# A nanobody against the RNA polymerase subunit RPABC1

The starting design was a 125-residue nanobody set against strands, helices and loops of RPABC1, a subunit shared by RNA polymerases I, II and III, here from the obscura group.

Target sequence: MSSEMNDEAEVYKLWHIRKTLFEMSHDRGYLVTSAELDQTVEQFTELFGDKPSEQRPMRSDLTMLLSHADDPKNRMLVFFPEEPKVAVKTIKAYAHRMEGEGIHRAILVVRDCLTPPAKQSIMAMAPLYIMEQFLESELTINVTKHELVPQHVVLSDVEKKQLFRCYRLKESQMMRMLSSDPVARYYGLKPGQVVKIVRASESAGKYISYRIVC

Starting binder: EVQLVESGGGLVQPGGSLRLSCAASGFTISDYNIAWFRQAPGKEREGVSGIERDGSSTYYADSVKGRFTISSDNAKNTVYLQMNSLRPEDTAVYYCAREGPIQIGPLLSEGYDYWGKGTLVTVSS

Predicted complex (target, then binder):
Amino acid sequence: MSSEMNDEAEVYKLWHIRKTLFEMSHDRGYLVTSAELDQTVEQFTELFGDKPSEQRPMRSDLTMLLSHADDPKNRMLVFFPEEPKVAVKTIKAYAHRMEGEGIHRAILVVRDCLTPPAKQSIMAMAPLYIMEQFLESELTINVTKHELVPQHVVLSDVEKKQLFRCYRLKESQMMRMLSSDPVARYYGLKPGQVVKIVRASESAGKYISYRIVC
Amino acid sequence: EVQLVESGGGLVQPGGSLRLSCAASGFTISDYNIAWFRQAPGKEREGVSGIERDGSSTYYADSVKGRFTISSDNAKNTVYLQMNSLRPEDTAVYYCAREGPIQIGPLLSEGYDYWGKGTLVTVSS
């Protein structure tokens, strides 16, 4: 295959990944503009280039910085490491940047994997600094928009308290959802958060259930 | 017509075992959450054990954990409750139930719309 065909496919993939990350960030409560959510691949190439093989863009050019709508000081970085196997040196460089900017949460868009020392470094920084990891393949499609994935609605703390009071619930009485569940990862959910799941019935109504993240 | 038919109840000595069966018709058990409830004389109906559709997770009341096991056989469209180390306080009518349209917790009766007629379990020396 020519480098021109490889570049076209790579541009399309990077555009999709960034689009998913903007949707994910918006769904998590971060400020994302309509222009960012609706960016076309043509607009993407105008900003970043169409020759990734010639470092237009460099992956570092794709870095995202987002502020939470509820608290502008609550910010998140999204990093695109260049190397397919992310080494501890790269993690430490990102952590240094996060510390210098007062940012405590980041997402890493990983091409292949992390080295064991890189994984250990990330775990050692928690909970003060959180670095979530997603493979590129996980981000080319927004999991919440998959036809087999029902609608998930994350409850606020107030909504959770209201649910528990209304039904006189204990957390032990809830259905469970693993924090490793793709939807739990999409929303960045912590243990103890509650999700309302709405699925279409085969008959004509809706089936509603609730799960607590564990 | 959705039906749930419990069987396997009876009289057993303390420390004994029973296996209850819930034969379902009119629907496929792997598409719905199914649970066992029990009601002792003069007491409210309580959740005992539940199994999620597709068999992915099981749930148990604290009073029965480690003694009871819920399972399913999709080929027979049947859910089972294996009850070991039975105690006199396990004496009750046991009901099988299928989830309704709103389910808050797997062992809360409000989330279940279709019920069997029950099978009596008596644990007595």
């Amino acid at each position: 295959m020519s480098s021109e065909m490889n570049d076209e496919a790579e541009v399309y993939k990077l555009w999709h990944i960034r689009k998913t990350l903007f949707e994910m960030s918006h769904d998590r409560g971060y400020l994302v503009t309509s222009a960012e959510l609706d960016q076309t691949v043509e607009q993407f190439t105008e900003l970043f280039g169409d020759k990734p093989s010639e470092q237009r863009p460099m992956r570092s050019d794709l870095t995202m910085l987002l502020s939470h709508a509820d608290d502008p000081k609550n910010r998140m970085l999204v990093f695109f490491p260049e190397e397919p196997k992310v080494a501890v040196k790269t993690i430490k460089a990102y952590a240094h940047r996060m510390e210098g900017e007062g940012i405590h949460r980041a997402i890493l868009v990983v091409r292949d994997c992390l080295t064991p020392p890189a994984k250990q470094s990330i775990m050692a920084m928690a909970p003060l600094y959180i670095m979530e990891q997603f493979l590129e393949s996980e981000l080319t499609i927004n999991v919440t928009k998959h036809e087999l994935v029902p609608q998930h609605v994350v409850l606020s703390d107030v909504e959770k308290k209201q649910l528990f009071r209304c039904y006189r619930l204990k957390e032990s009485q809830m259905m469970r959802m693993l924090s490793s569940d793709p939807v739990a990862r999409y929303y960045g959910l912590k243990p103890g958060q509650v999700v309302k799941i709405v699925r279409a019935s085969e008959s004509a109504g809706k089936y509603i259930s609730y799960r607590i993240v564990c | 017509e959705v039906q749930l038919v419990e069987s396997g109840g009876g009289l057993v000595q303390p420390g004994g075992s029973l296996r209850l069966s819930c034969a379902a018709s009119g629907f496929t058990i792997s598409d719905y959450n199914i649970a066992w409830f029990r009601q002792a004389p003069g007491k409210e109906r309580e959740g005992v054990s539940g199994i999620e559709r597709d068999g992915s997770s099981t749930y148990y009341a604290d009073s029965v954990k480690g003694r009871f096991t819920i399972s399913s056989d999709n080929a027979k469209n049947t859910v089972y409750l294996q009850m070991n180390s039975l105690r006199p306080e396990d004496t009750a009518v046991y009901y099988c139930a299928r989830e309704g349209p709103i389910q808050i917790g797997p062992l809360l009766s409000e989330g279940y719309d279709y019920w069997g007629k029950g099978t009596l379990v008596t644990v007595s020396s």

All structures and binding outcomes below are predictions, with no experimental measurements behind them. Numbering is sequential along each chain, not an antibody scheme; residues named above 125 are the target's, the rest the binder's.

In CDR3, P101 and Q103 formed backbone hydrogen bonds with the target strand carrying I208 and Y210, while I104 lay against Y167, L169 and Y210. E52 and E99 made salt bridges with target R211 and R199, respectively.

## The CDR2 and CDR1 contacts

The first mutant was Y59F+L108S. In CDR2, Y59 had rested on target M175 and R176 and hydrogen-bonded to the R176 backbone; in CDR3, L108 had grazed L169 and Q173. Predicted classification: strongly affinity-reducing. No reliable pose emerged. Losing the tyrosine hydroxyl was a plausible cause, although the polar serine may have contributed.

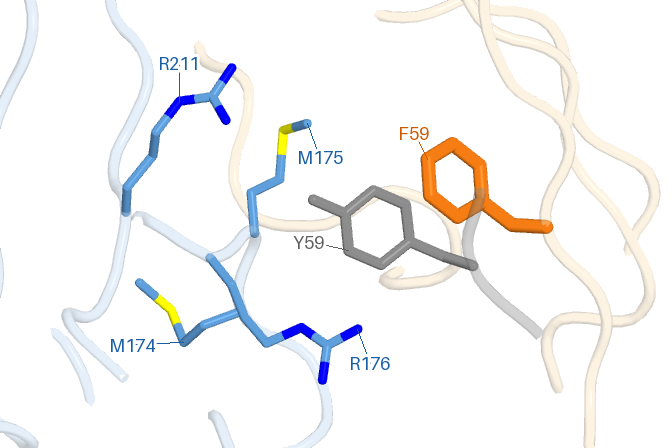
Y59F near target M174, M175, R176 and R211, with the old side chain gray, the new one orange and target residues blue. These views use one predicted model apiece and draw its polar contacts as dashes; only those that persist from model to model count as bonds in the text.

Y32F+N33F changed CDR1, where Y32 had leaned on target Y207 and N33 had skimmed M175. Predicted binding after these mutations: improved. F32 kept the Y207 contact, F33 settled against M175, and Q103 gained contact with S209. Covering the methionine with an aromatic ring probably helped, though neither mutation was tested alone. This became the parent sequence.

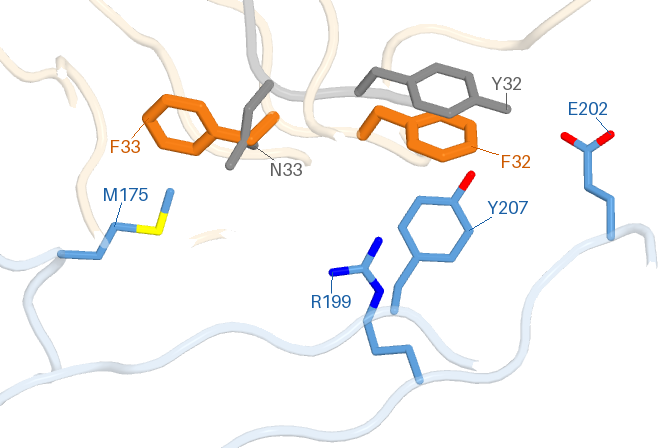
Y32F+N33F with target M175, R199, E202 and Y207.

## CDR3 along the target strand

I102F+G105T replaced two lightly engaged residues, I102 near target Y167 and I208, and G105 near Q173 and M175. In the modelled complex, this was a roughly affinity-neutral change. F102 packed against Y167, I208 and Y210, and T105 against Q173, but the Q103–S209 and P106–M174 contacts disappeared. Gains and losses may have cancelled, and the parent sequence stayed.

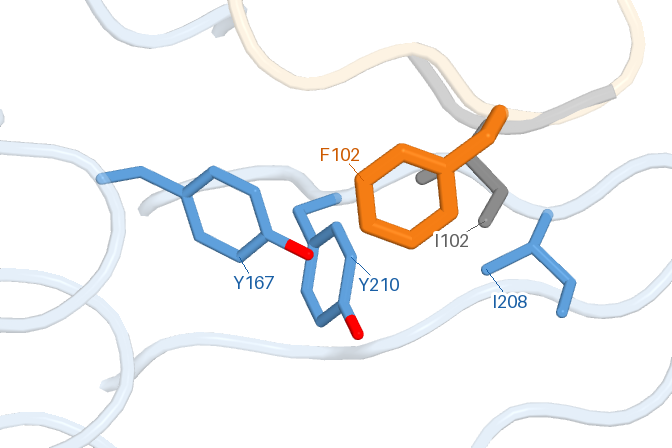
I102F with target Y167, I208 and Y210.

Q103G+I104V altered Q103, whose side chain had touched target M175 and S209, and I104, which had met Y167, L169 and Y210. Taken together, the pair appeared to strongly disfavor predicted binding. V104 kept its partners and G103 its backbone bonds, but the packing at 103 vanished, as did bonds from D31 and E99 to target R199. Glycine may have left the loop too flexible.

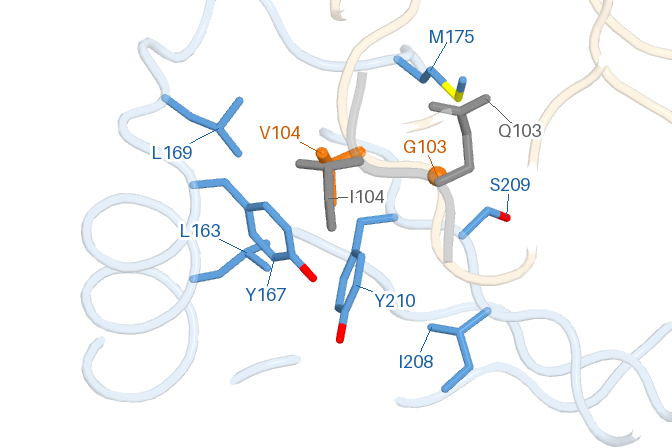
Q103G+I104V with target Y167, L169, M175, S209 and Y210.

F33L+L108V shrank the side chains lying on target M175 and Q173, respectively. It likely made a much looser binder than the parent sequence, by prediction. L33 still reached M175, V108 touched L169 and Q173, and E110 gained Y167. However, R53 left R199 and Y59 lost its hydrogen bond to R176, suggesting that the smaller residues had shifted how CDR2 sat.

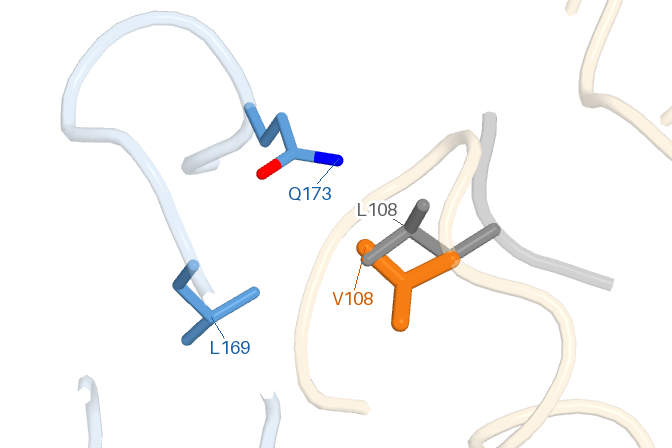
L108V with target L169 and Q173.

I102W+Q103H put rings where I102 had brushed target Y167 and I208 and Q103 had contacted M175 and S209. What it did to computed binding was leave it about as it was. W102 covered Y167, I208 and Y210; H103 kept M175 and the backbone bonds but not S209. Extra bulk at 102 again brought no evident benefit, and neither mutation was kept.

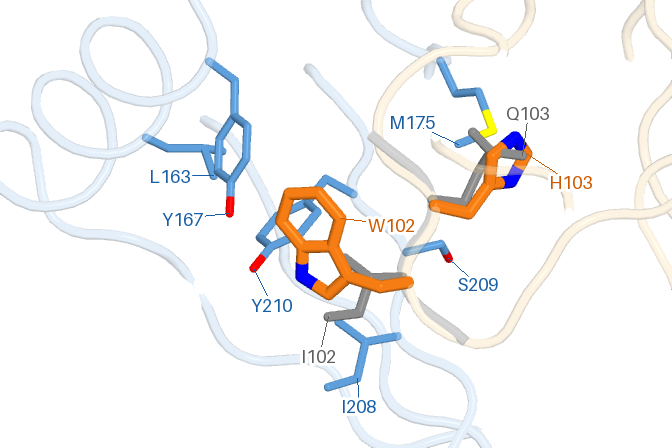
I102W+Q103H with target Y167, M175, I208, S209 and Y210.

## Around the target's arginines

In the next mutant, F32V+E52L, the old residues had packed against target Y207 and paired with R211, respectively. Predicted classification: strongly affinity-reducing. V32 still touched Y207, but L52 hardly reached R211, and R53 lost its packing on R199. The missing salt bridge was a likely cause, though inseparable from the smaller residue at 32.

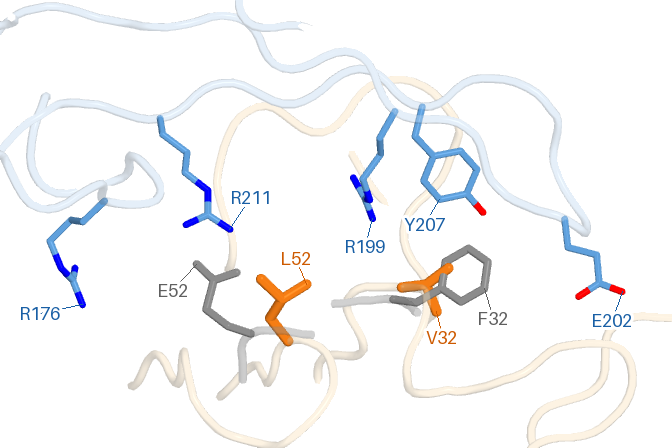
F32V+E52L with target R176, R199, Y207 and R211.

E52Y+G100Y placed tyrosines at the partner of target R211 and at a CDR3 glycine in faint contact with Y207. Predicted binding after the change: greatly reduced. The pose was too uncertain to read contacts from. Loss of the charge pair, crowding at 100, or both could have been responsible.

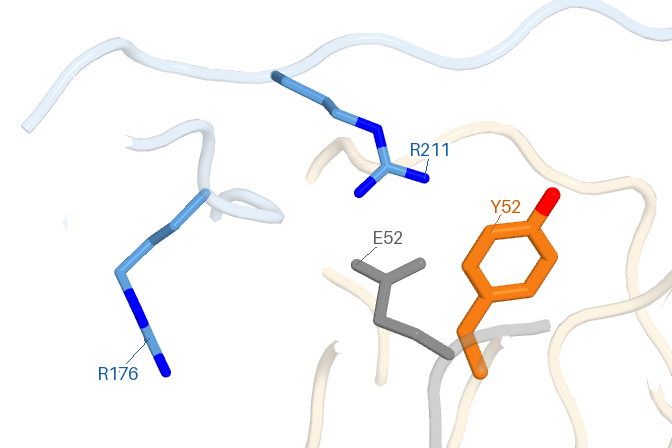
E52Y laid onto the parent sequence's pose, with target R176 and R211.

S57D+Q103L changed CDR2's S57, which had no consistent partner, and Q103, which had lain on target M175 and S209. For the modelled complex, this was an affinity-enhancing change. D57 formed a salt bridge with R176, while L103 gave up S209 but retained M175 and both backbone bonds. The added charge pair and a more hydrophobic neighbor for methionine may both have helped. This became the parent sequence.

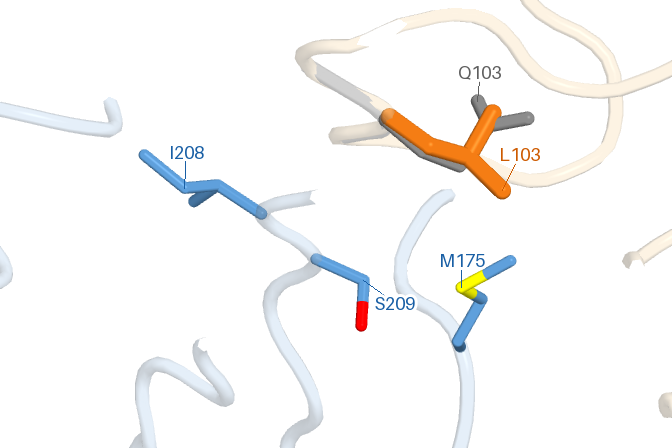
Q103L with target M175, I208 and S209.

Y59R+L108I replaced the tyrosine on target M175 and R176 and the leucine just reaching L169 and Q173. As a pair, these appeared to heavily disfavor computed binding. I108 packed against L169, but R59 lost the tyrosine's contacts and brought positive charge near R176. The T58 backbone bond to R176 and E99's packing on Y207 also went. Repulsion probably compounded the loss of the tyrosine.

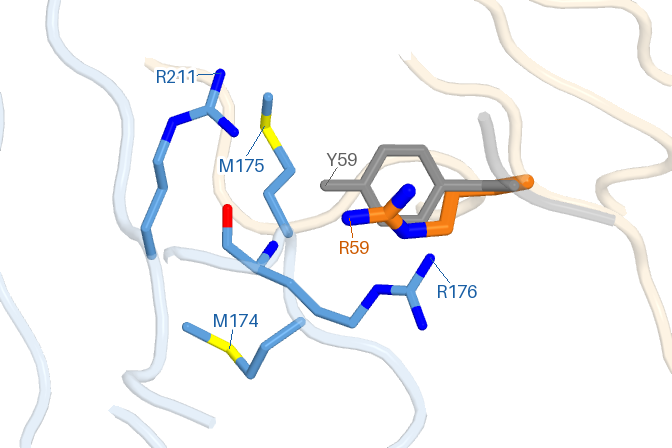
Y59R with target M174, M175, R176 and R211.

## The hydrophobic patch and its surroundings

I104V+G105A changed CDR3 where I104 had sat against target Y167, L169 and Y210 and G105 had grazed Q173. Relative to the parent sequence, it was predicted to make a tighter binder. V104 contacted L163, Y167 and Y210, A105 took over L169, and L108 closed onto Y167 and L169. The loop seemed to fit this patch more snugly, which also pointed to glycine as the problem in Q103G+I104V. Both mutations were carried forward.

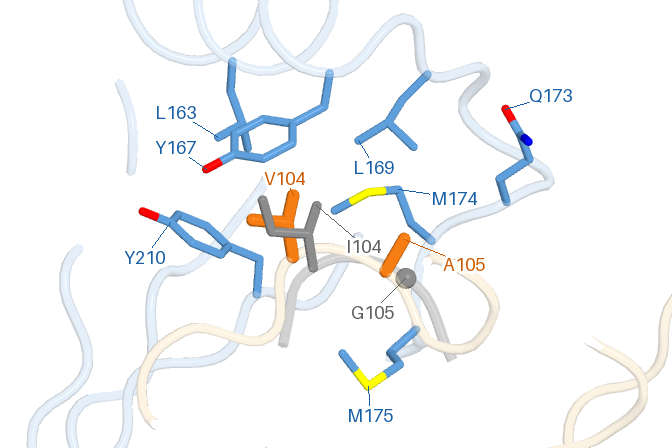
I104V+G105A with target L163, Y167, L169, Q173 and Y210.

Y59M+G100V exchanged the tyrosine that held target M175 and R176 and the glycine beside Y207. What it did to predicted binding was weaken it sharply. M59 touched Q173 and M175 but not R176, and V100 gained nothing. D57 switched from R176 to R211, and the T58–R176 and D31–R199 bonds broke. Every replacement of Y59 had removed its hydroxyl and fared badly, suggesting that it mattered, though each had a companion mutation.

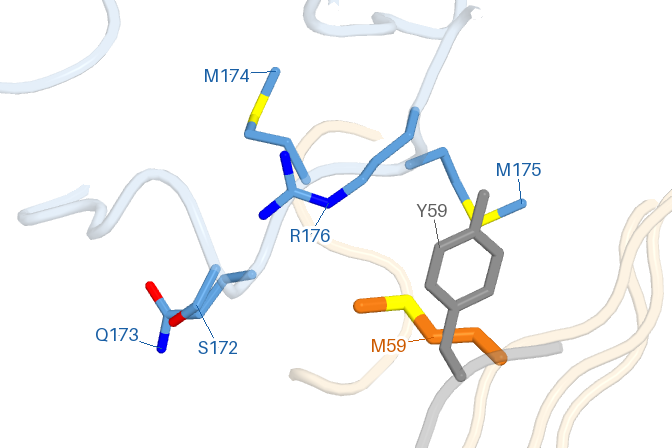
Y59M with target Q173, M174, M175 and R176.

Mutant E52A+V104Y altered the glutamate paired with target R211 and the valine on L163, Y167 and Y210. Predicted classification: affinity-reducing. A52 scarcely reached R211, and D57 left R176 to pair with it. Y104 kept its neighbors and hydrogen-bonded to Y167, but L103 lost its backbone bond to Y210, and L108 left L169. One acid apparently could not serve both arginines, and the ring may have displaced CDR3.

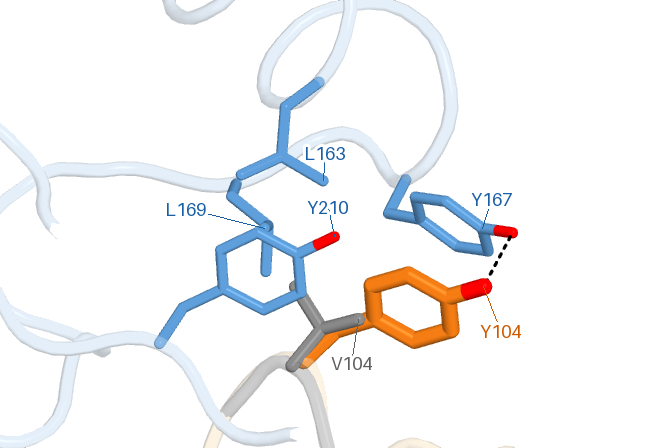
V104Y with target L163, Y167, L169 and Y210.

## Beside target Y207 and R199

F32D+A105R introduced charges where F32 had rested on target Y207 and A105 on L169. Modelled binding afterward: reduced. D32 traded Y207 for a salt bridge with R199; R105 bonded to the Y167 backbone and lay along L169 and Q173. Meanwhile, the L103–Y210 backbone bond and the V104–L163 and P106–M174 contacts were lost. The new polar contacts seemingly did not repay the disturbed fit.

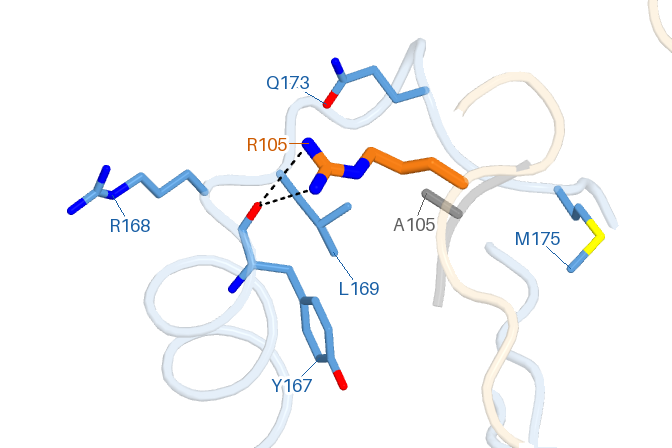
A105R with target Y167, R168, L169 and Q173.

E99V+G100M replaced E99, which had paired with target R199 and touched Y207, and G100, at the edge of Y207. In the computed complex, this was a strongly affinity-reducing change. V99 kept only Y207, which M100 hardly touched. Despite some new packing elsewhere, D31, F32 and F33 lost their contacts with R199, Y207 and M175. Removing the salt bridge or the glycine may have unseated CDR1.

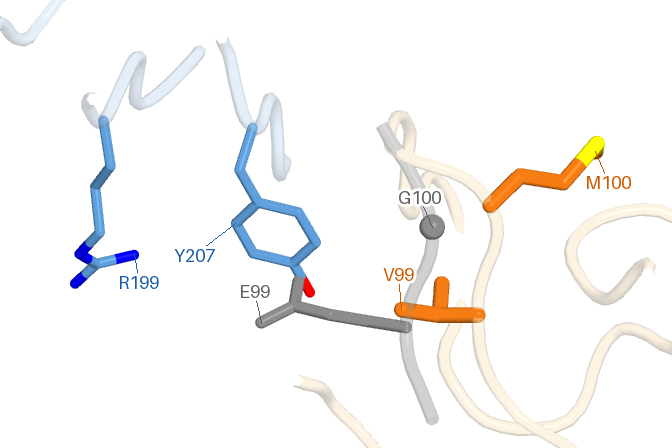
E99V+G100M with target R199 and Y207.

## The whole interface

The best design carried Y32F+N33F+S57D+Q103L+I104V+G105A. Its predicted binding was far better than the start's, with a confidently modelled interface.

Final binder: EVQLVESGGGLVQPGGSLRLSCAASGFTISDFFIAWFRQAPGKEREGVSGIERDGSDTYYADSVKGRFTISSDNAKNTVYLQMNSLRPEDTAVYYCAREGPILVAPLLSEGYDYWGKGTLVTVSS

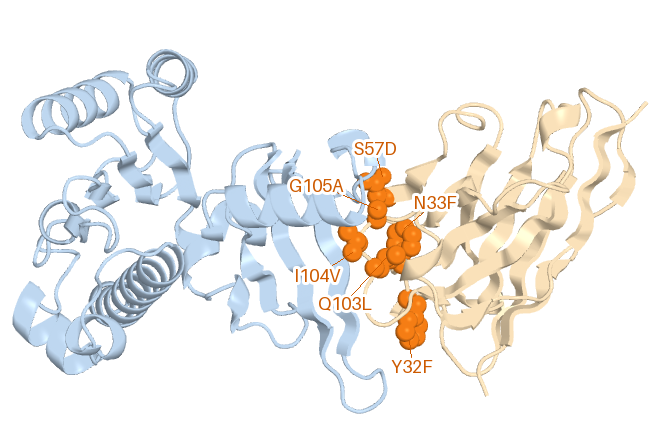
The final complex, with the target pale blue, the binder pale orange and side chains that differ from the start as orange spheres.

The predictions favored a CDR3 whose backbone at 101 and 103 paired with target I208 and Y210, with compact hydrophobic residues at 104 and 105 and leucine at 108 covering L163, Y167 and L169. They favored phenylalanine at 32 against target Y207, and F33, Y59 and L103 around M175, with Y59 also bonding to R176. Acids at 52, 57 and 99 matched target R211, R176 and R199.

Because mutations came in pairs, these individual preferences remained inferences. Larger rings at 102 offered no clear predicted gain. The predictions disfavored mutants that removed E52 or E99, replaced Y59 or L108, enlarged G100, put glycine at 103, or placed bulky residues at 104 or 105.